The target is a MafI family immunity protein, or possibly one domain of it, and the binder is a nanobody that meets it through three variable loops, CDR1 to CDR3. Residue numbers simply count along each chain as shown.

Target sequence: MTRQDILTKIINNEKFSDSEYMVLADGFEDAFIGVTIKKPKRVIYDYWKCLDCIIKKEKIDFDDAIDFLEEFVEEDFGENTPIYIKKI

Starting nanobody: QVQLVESGGGLVQAGGSLRLSCAASGSSLRLYTVGWYRQAPGKQRELVAVIGPFGRTDYADSVEGRSTISSDNAKNTVYLQLSSLKPEDTAVYYCNAELYFSRLSGGEYDYWGQGTQVTVSS

The predicted pose of the binder on its target:
Amino acid sequence: MTRQDILTKIINNEKFSDSEYMVLADGFEDAFIGVTIKKPKRVIYDYWKCLDCIIKKEKIDFDDAIDFLEEFVEEDFGENTPIYIKKI
Amino acid sequence: QVQLVESGGGLVQAGGSLRLSCAASGSSLRLYTVGWYRQAPGKQRELVAVIGPFGRTDYADSVEGRSTISSDNAKNTVYLQLSSLKPEDTAVYYCNAELYFSRLSGGEYDYWGQGTQVTVSS
Repeated sequence: MTRQDILTKIINNEKFSDSEYMVLADGFEDAFIGVTIKKPKRVIYDYWKCLDCIIKKEKIDFDDAIDFLEEFVEEDFGENTPIYIKKI
Repeated sequence: QVQLVESGGGLVQAGGSLRLSCAASGSSLRLYTVGWYRQAPGKQRELVAVIGPFGRTDYADSVEGRSTISSDNAKNTVYLQLSSLKPEDTAVYYCNAELYFSRLSGGEYDYWGQGTQVTVSS
């Protein structure tokens, strides 16, 4: 899945005024799930698939990838910051 | 948001050394690819060196073998050590931080410092 594929999905399913401020995390395209129903609209990513994206690109071990991702998901990019979901 | 402050520039004789510092606030540089760029008068800004969150480094050909980029996550600071300085190294040196792996849309997540002047006399 590409960044452009995700943008196309958002444009086809969301009002432009709701989607223009959404934050996408480049490199996590294969982890994309969808967007929230409630405003402000936020992109939703699968946490475990984000971890897989990092491991595949960087060829690092699981513990190093977890350490990075746990800190990364705590970054605040404003009210439209992506949401990361652990499927349990 | 990330704010970057460069320091360590100055006047130095050819053959000398300097260590440039890029101190960050607002977020941890641990999550960023941090680069040093330079711009001489009348020239385009060019990459000097870059370091990623996992310690991988890359250098421009013009400084390879006489520069070292390193990080100190505890001080939230990235360093550029320049040695065997030449007059052509004279430039304003800029620190850049770009969120590693994931570039976010909808905003400016590519941060620049104000620059520090390095002047190498012959």

How does the starting design sit? The model can't say with any confidence, so there are no starting contacts worth describing. Nothing here has been measured in a lab: the structures come from a prediction model, and each effect is called from how that model rates the interface. Each round tries its substitutions on the best design so far, which I'll call the reference.

### Round 1: G26R + F101L

G26 is in CDR1 and F101 is in CDR3. With no trustworthy pose, neither has old contacts to report.

The modeled complex suggests that G26R + F101L, versus the starting design, tightens binding to the target by a large margin. This pair becomes the reference.

The pose is now readable. L101 packs against target residues V23, A25, F72 and F77, while R26 has no steady contact. A leucine plausibly suits that greasy patch, but the two changes came together, so the credit can't be split.

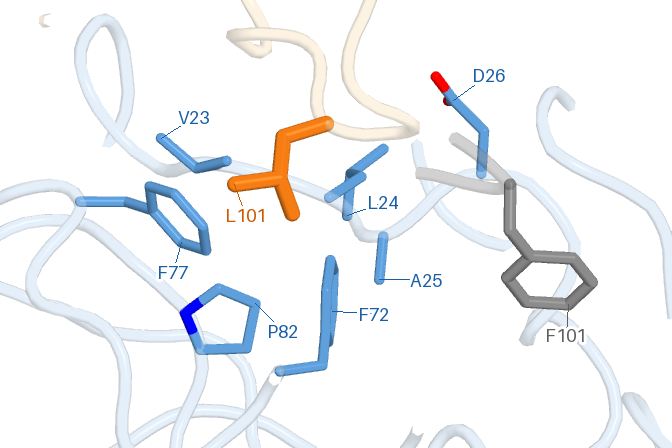
Close-up of F101L, with the old side chain gray, the new one orange and target residues including V23, A25, F72 and F77 blue; the old binder is laid onto the new pose. In every panel, a dashed line is a polar contact in that particular model; the text counts only contacts that most of the models share.

### Round 2: S102I + R103P

Both sit in CDR3. S102 hydrogen-bonds to target R3 and D26 and pairs backbone to backbone with L24. R103 only grazes R3, Y21, M22 and V23.

The predicted outcome of S102I + R103P for engagement of the target is a large loss. The reference stands.

The model no longer settles on a pose, so there are no new contacts to read. Isoleucine can't make the serine side chain's hydrogen bonds, which may be part of it.

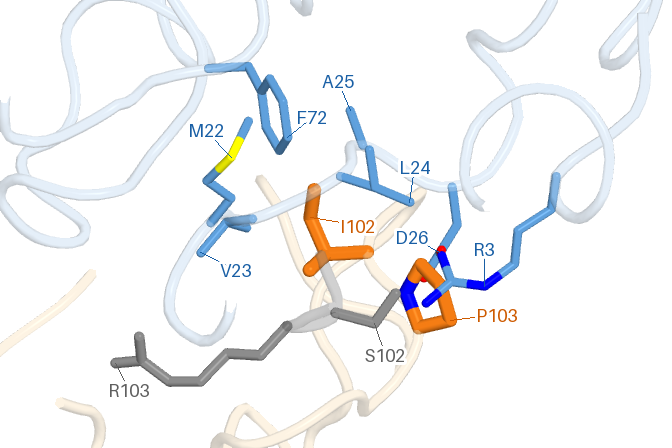
Close-up of S102I and R103P near target residues R3, L24 and D26, with the variant laid onto the earlier design's pose.

### Round 3: L31P + L101E

L31, in CDR1, packs on target F68, E71, F72, E75 and F77. L101 is the CDR3 leucine in the V23, A25, F72 and F77 patch.

The predicted binding outcome for L31P + L101E, with the reference as the point of comparison, is a heavy loss. Neither change is kept.

Confidence in the placement disappears. A charged glutamate is a poor match for a hydrophobic patch, though L31P may be just as much to blame.

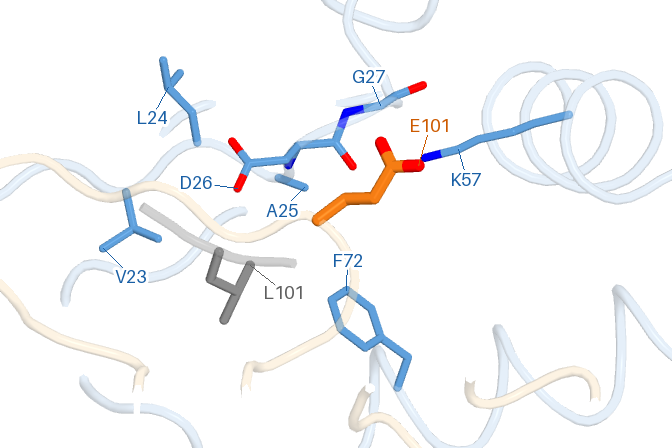
Close-up of L101E near target residues V23, A25 and F72, with the variant laid onto the earlier design's pose.

### Round 4: R103V + L104W

R103 makes the same glancing contacts as before. Its CDR3 neighbor L104 packs on target L7, I10 and S19 and shares a backbone-to-backbone hydrogen bond with M22.

If I had to sum up the predicted effect of R103V + L104W in a word, it'd be worse, and by a lot. The reference is unchanged.

The variant can't be placed reliably. Tryptophan is much bulkier than leucine and may not fit where L104 sat, but R103V changed too.

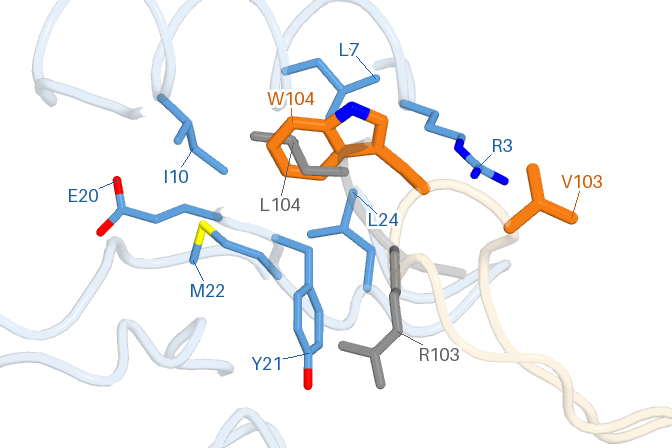
Close-up of R103V and L104W near target residues L7, I10, Y21 and M22.

### Round 5: R30S + L31R

These are CDR1 neighbors. R30 packs on target F68, and L31 covers F68, E71, F72, E75 and F77.

What R30S + L31R does, basically, is reduce predicted binding, and sharply. We go on with the reference as it was.

No dependable pose comes back. Arginine at 31 could in principle like the nearby glutamates, but it gives up a hydrophobic side chain beside three phenylalanines, which may cost more.

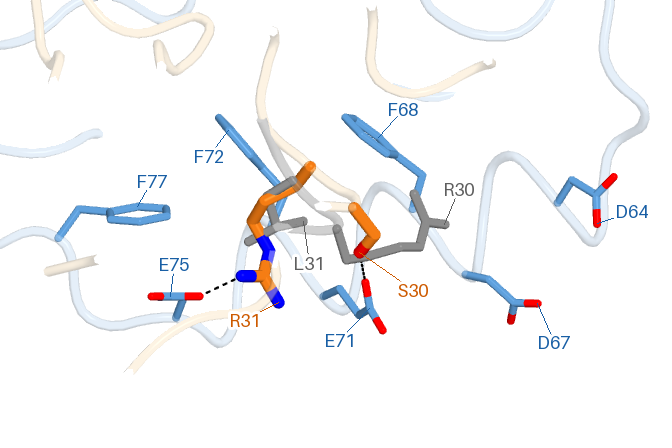
Close-up of R30S and L31R near target residues F68, E71, F72, E75 and F77.

### Round 6: L104H + S105Y

L104 has the contacts listed in round 4. S105, next along CDR3, packs on target E20 and hydrogen-bonds to its backbone through both its own backbone and its side chain.

L104H + S105Y in the binder, when compared with the reference, produces much looser predicted binding. Both are dropped.

Again the model loses its confident placement. Histidine is more polar than leucine and probably a weaker partner for L7 and I10, while tyrosine adds bulk beside E20. The pair can't be untangled.

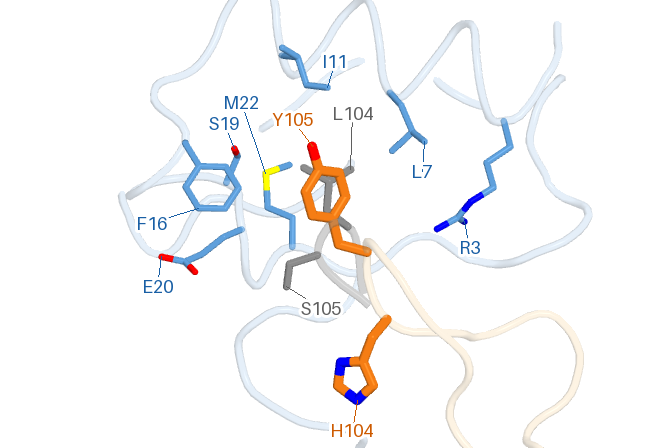
Close-up of L104H and S105Y near target residues L7, S19, E20 and M22, with the variant laid onto the earlier design's pose.

### Round 7: L101P + Y109R

L101 is in its usual patch of V23, A25, F72 and F77. Y109, late in CDR3, packs on target V23.

The modeled complex suggests that L101P + Y109R, versus the reference, greatly loosens binding to the target. The reference holds.

There is no trustworthy pose to inspect. Proline is smaller than leucine and arginine puts a charge near V23, so either could hurt.

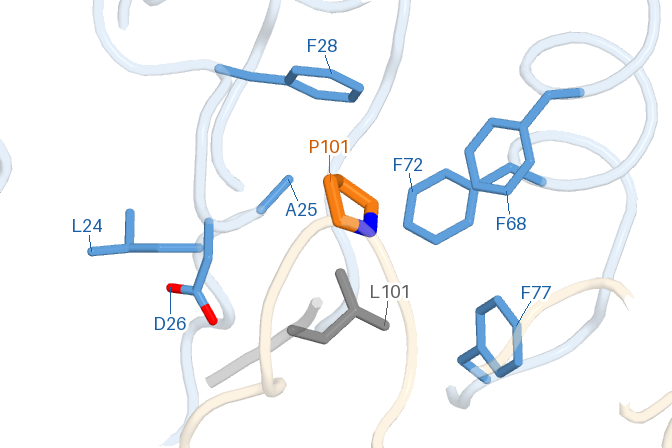
Close-up of L101P near target residues A25, F72 and F77, with the variant laid onto the earlier design's pose.

### Round 8: Y100P + G107E

Y100, in CDR3, pairs backbone to backbone with target D26. G107, further along the loop, has no steady contact.

The predicted outcome of Y100P + G107E for engagement of the target is a large improvement. Both are carried forward in a new reference.

P100 keeps the D26 pairing and adds packing on F72, while E107 still touches nothing steadily. Elsewhere L104 gains L24 and Y109 gains T81, though S105 loses its hydrogen bonds with E20. The extra hydrophobic contact from proline may help, but G107E was never tested apart from it.

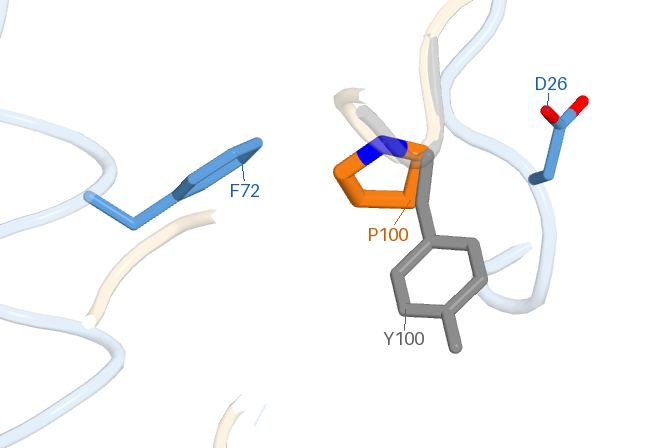
Close-up of Y100P near target residues D26 and F72.

### Round 9: R30Y + L101P

In the new reference, R30 packs on F68 and E71 and forms a salt bridge with E71. L101 keeps its four contacts.

The predicted binding outcome for R30Y + L101P, with the reference as the point of comparison, is a large loss. Neither goes forward.

The pose becomes unreliable. Tyrosine can't replace arginine's positive charge opposite E71, and L101P was also in the losing pair of round 7.

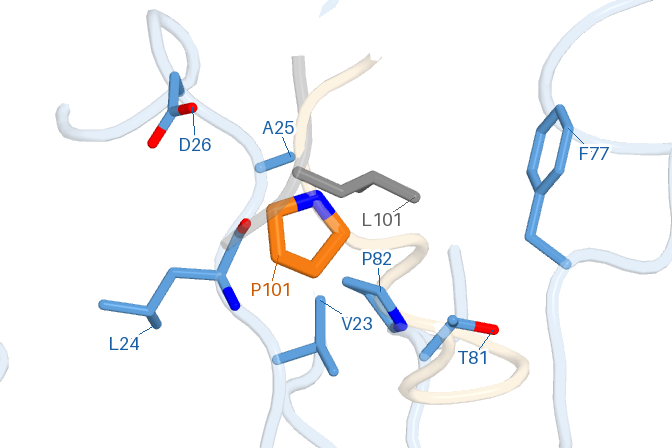
Close-up of L101P near target residues V23, A25 and F77, with the variant laid onto the earlier design's pose.

### Round 10: S28N + R103M

S28, in CDR1, just grazes target E71. R103 now hydrogen-bonds to R3 through its backbone and to the backbone of Y21 through its side chain.

If I had to sum up the predicted effect of S28N + R103M in a word, it'd be neutral. The reference stays.

N28 gains a hydrogen bond to E71. M103 packs on Y21 but loses both of R103's hydrogen bonds, and S102 loses its bond to D26. These gains and losses may roughly cancel.

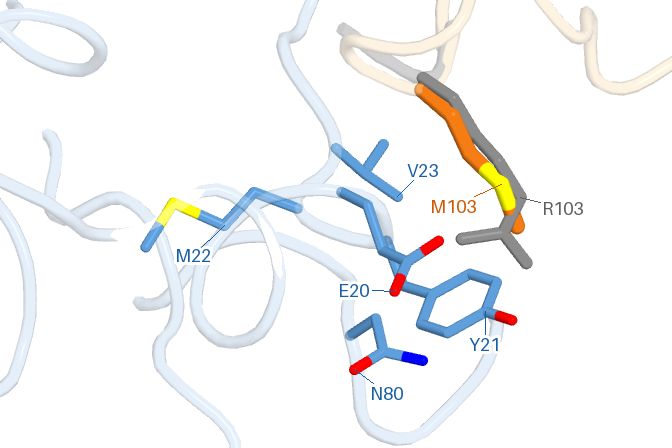
Close-up of R103M near target residues Y21, M22 and V23.

### Round 11: F54L + R103K

F54, in CDR2, packs on target I54, E58, I60 and F68. R103 has the two hydrogen bonds just described.

What F54L + R103K does, basically, is cut predicted binding severely. The reference is kept.

L54 loses I54, and K103 keeps the bond to R3 but not the one to Y21. R30 also comes off F68, while L31 picks up F77. A smaller, non-aromatic side chain at 54 probably fills the site less well, with R103K as a possible accomplice.

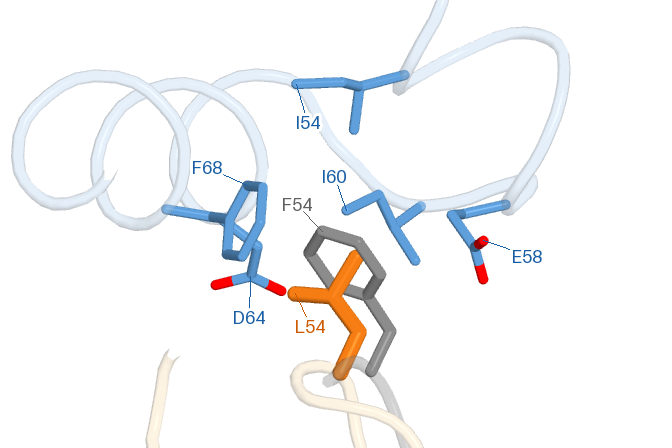
Close-up of F54L near target residues I54, E58, I60 and F68.

### Round 12: R30W + L31Y

R30 packs on F68 and E71 and holds the E71 salt bridge. L31 packs on F68, E71, F72 and E75.

R30W + L31Y in the binder, when compared with the reference, produces far looser predicted binding. Both are set aside.

Contacts are not scarce: W30 adds D67, Y31 adds F77, and the backbones of L101 and L104 gain hydrogen bonds to D26 and R3. What's missing is the salt bridge, a plausible but unproven reason.

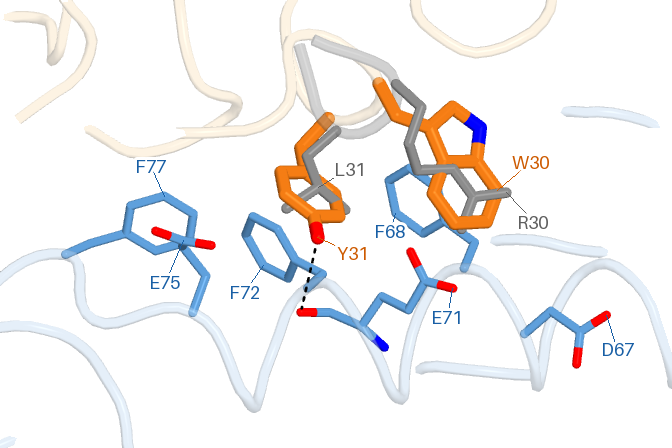
Close-up of R30W and L31Y near target residues D67, F68, E71, E75 and F77.

### Round 13: S27D + R103M

S27, in CDR1, lightly brushes target E75 and F77. R103 is as in round 10.

The modeled complex suggests that S27D + R103M, versus the reference, loosens binding to the target. The reference remains.

D27 places a negative charge close to E75's. M103 packs on Y21 and keeps the backbone bond to R3. Since R103M was also in a neutral pair, like-charge repulsion at 27 is the likelier problem, though not an isolated one.

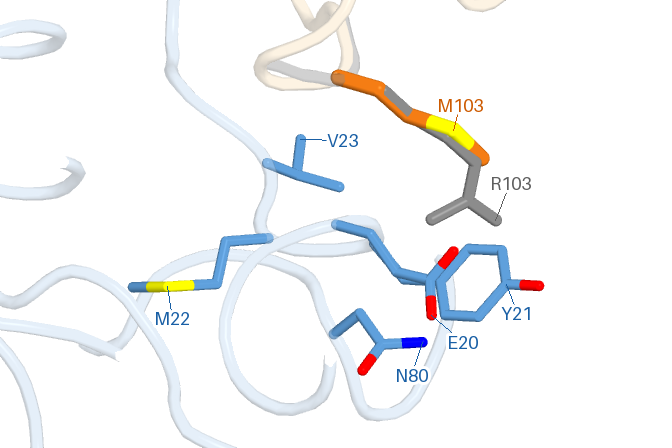
Close-up of R103M near target residues E20, Y21 and M22.

### Round 14: S27F + S102L

S27 has only those light touches. S102 bonds to R3 and D26 and pairs with L24's backbone.

The predicted outcome of S27F + S102L for engagement of the target is a large loss. No change to the reference.

F27 merely brushes E75. L102 swaps its hydrogen bonds for packing on A25, F72 and F77. Y109 gains F77, but R30 loses packing on E71, P100 comes off F72, and R103 loses its Y21 bond. Losing serine's polar contacts may have disturbed the neighborhood.

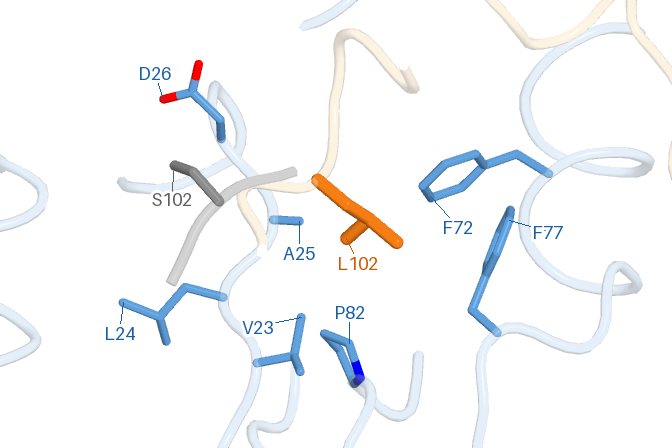
Close-up of S102L near target residues L24, A25, D26, F72 and F77, with the old binder laid onto the new pose.

### Round 15: Y32F + L99Q

Y32, in CDR1, barely reaches target F77. L99, early in CDR3, packs on the same phenylalanine.

The predicted binding outcome for Y32F + L99Q, with the reference as the point of comparison, is a steep loss. The reference carries on.

F32 and Q99 keep those contacts, and S27 and S28 gain hydrogen bonds to E75 and E71. Only Y109's packing on T81 goes. The contacts don't really explain the drop; a polar glutamine against F77 is one possible factor.

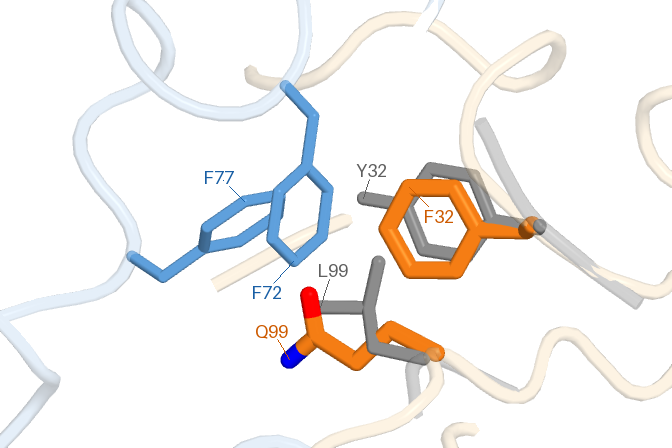
Close-up of Y32F and L99Q near target residues F72 and F77.

### Round 16: R30S + S102F

R30 brings the E71 salt bridge and packing on F68. S102 brings its hydrogen bonds to R3, D26 and L24.

If I had to sum up the predicted effect of R30S + S102F in a word, it'd be worse. We keep the reference.

S30 retains only a hydrogen bond to E71. F102 packs on R3, L24 and D26 and keeps the L24 backbone pairing. L104 gains E20 but loses M22, Y109 loses T81, and R103 loses R3. Swapping a salt bridge for a lone hydrogen bond may contribute, alongside the lost serine.

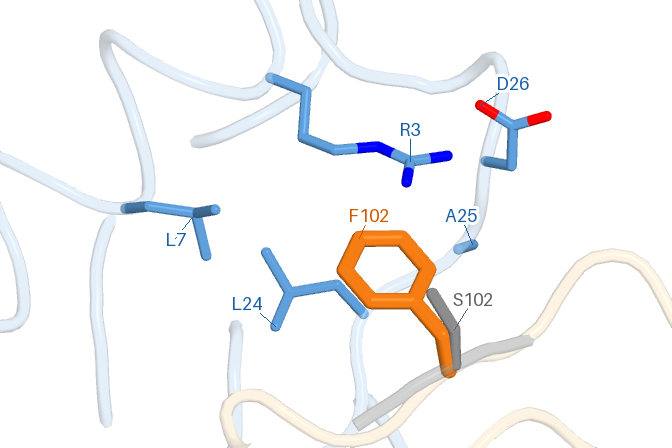
Close-up of S102F near target residues R3, L24 and D26.

### Round 17: Y32M + F54Y

Y32 barely reaches F77, and F54 packs on I54, E58, I60 and F68.

What Y32M + F54Y does, basically, is reduce predicted binding. The reference is retained.

M32 has no steady contact, but Y54 keeps all four of F54's, and S28 and L101 gain hydrogen bonds to E71 and D26. The contact picture doesn't account for the loss.

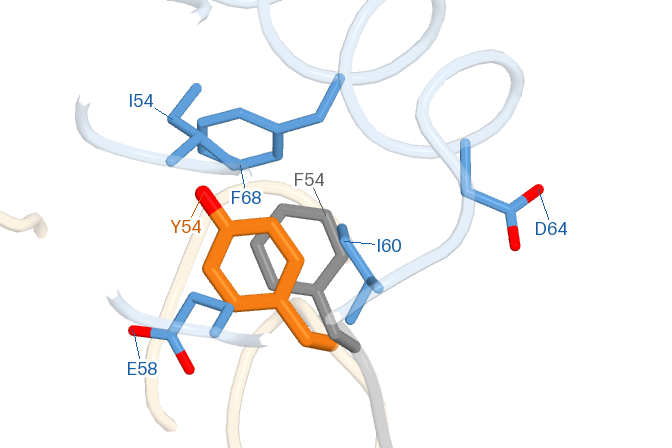
Close-up of F54Y near target residues I54, E58, I60 and F68.

### Where the design ends up

The best design is the round 8 reference, with G26R, F101L, Y100P and G107E. It is predicted to be far better than the start, with a confident pose.

Final nanobody: QVQLVESGGGLVQAGGSLRLSCAASRSSLRLYTVGWYRQAPGKQRELVAVIGPFGRTDYADSVEGRSTISSDNAKNTVYLQLSSLKPEDTAVYYCNAELPLSRLSGEEYDYWGQGTQVTVSS

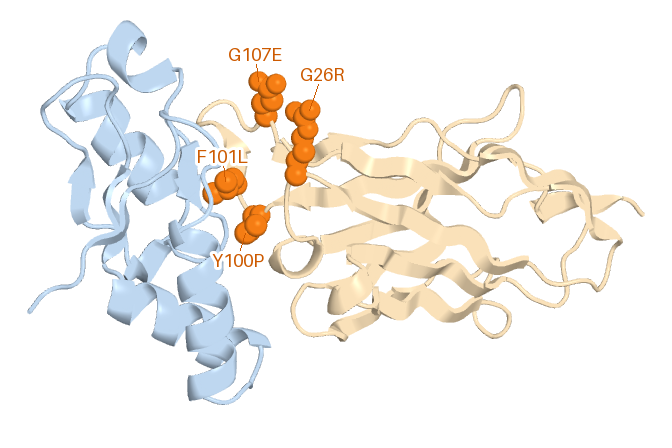
The whole final complex, with the target pale blue, the binder pale orange and the side chains that differ from the start shown as orange spheres.

### What this target wants from a binder

The predictions favor a hydrophobic CDR3 center. Keep leucine at 101 for V23, A25, F72 and F77, and at 104 for L7, I10 and their neighbors; every replacement tried there sat in a losing pair. Proline at 100 looks good beside F72, with credit shared with G107E. Keep a small, hydrogen-bonding serine at 102, since isoleucine, leucine and phenylalanine all came with losses.

In CDR1, favor arginine at 30 to pair with E71 and leucine at 31 for the phenylalanines around it. Avoid added negative charge near E75. In CDR2, phenylalanine at 54 is the safest choice seen. R56, which forms a salt bridge with E58, and P53, which packs on F68, were never varied, so keeping them is only sensible caution.

Position 103 seems more forgiving: methionine appeared in one neutral pair and one losing pair. Nearly all of these lessons come from paired substitutions, so single changes would be the natural next test.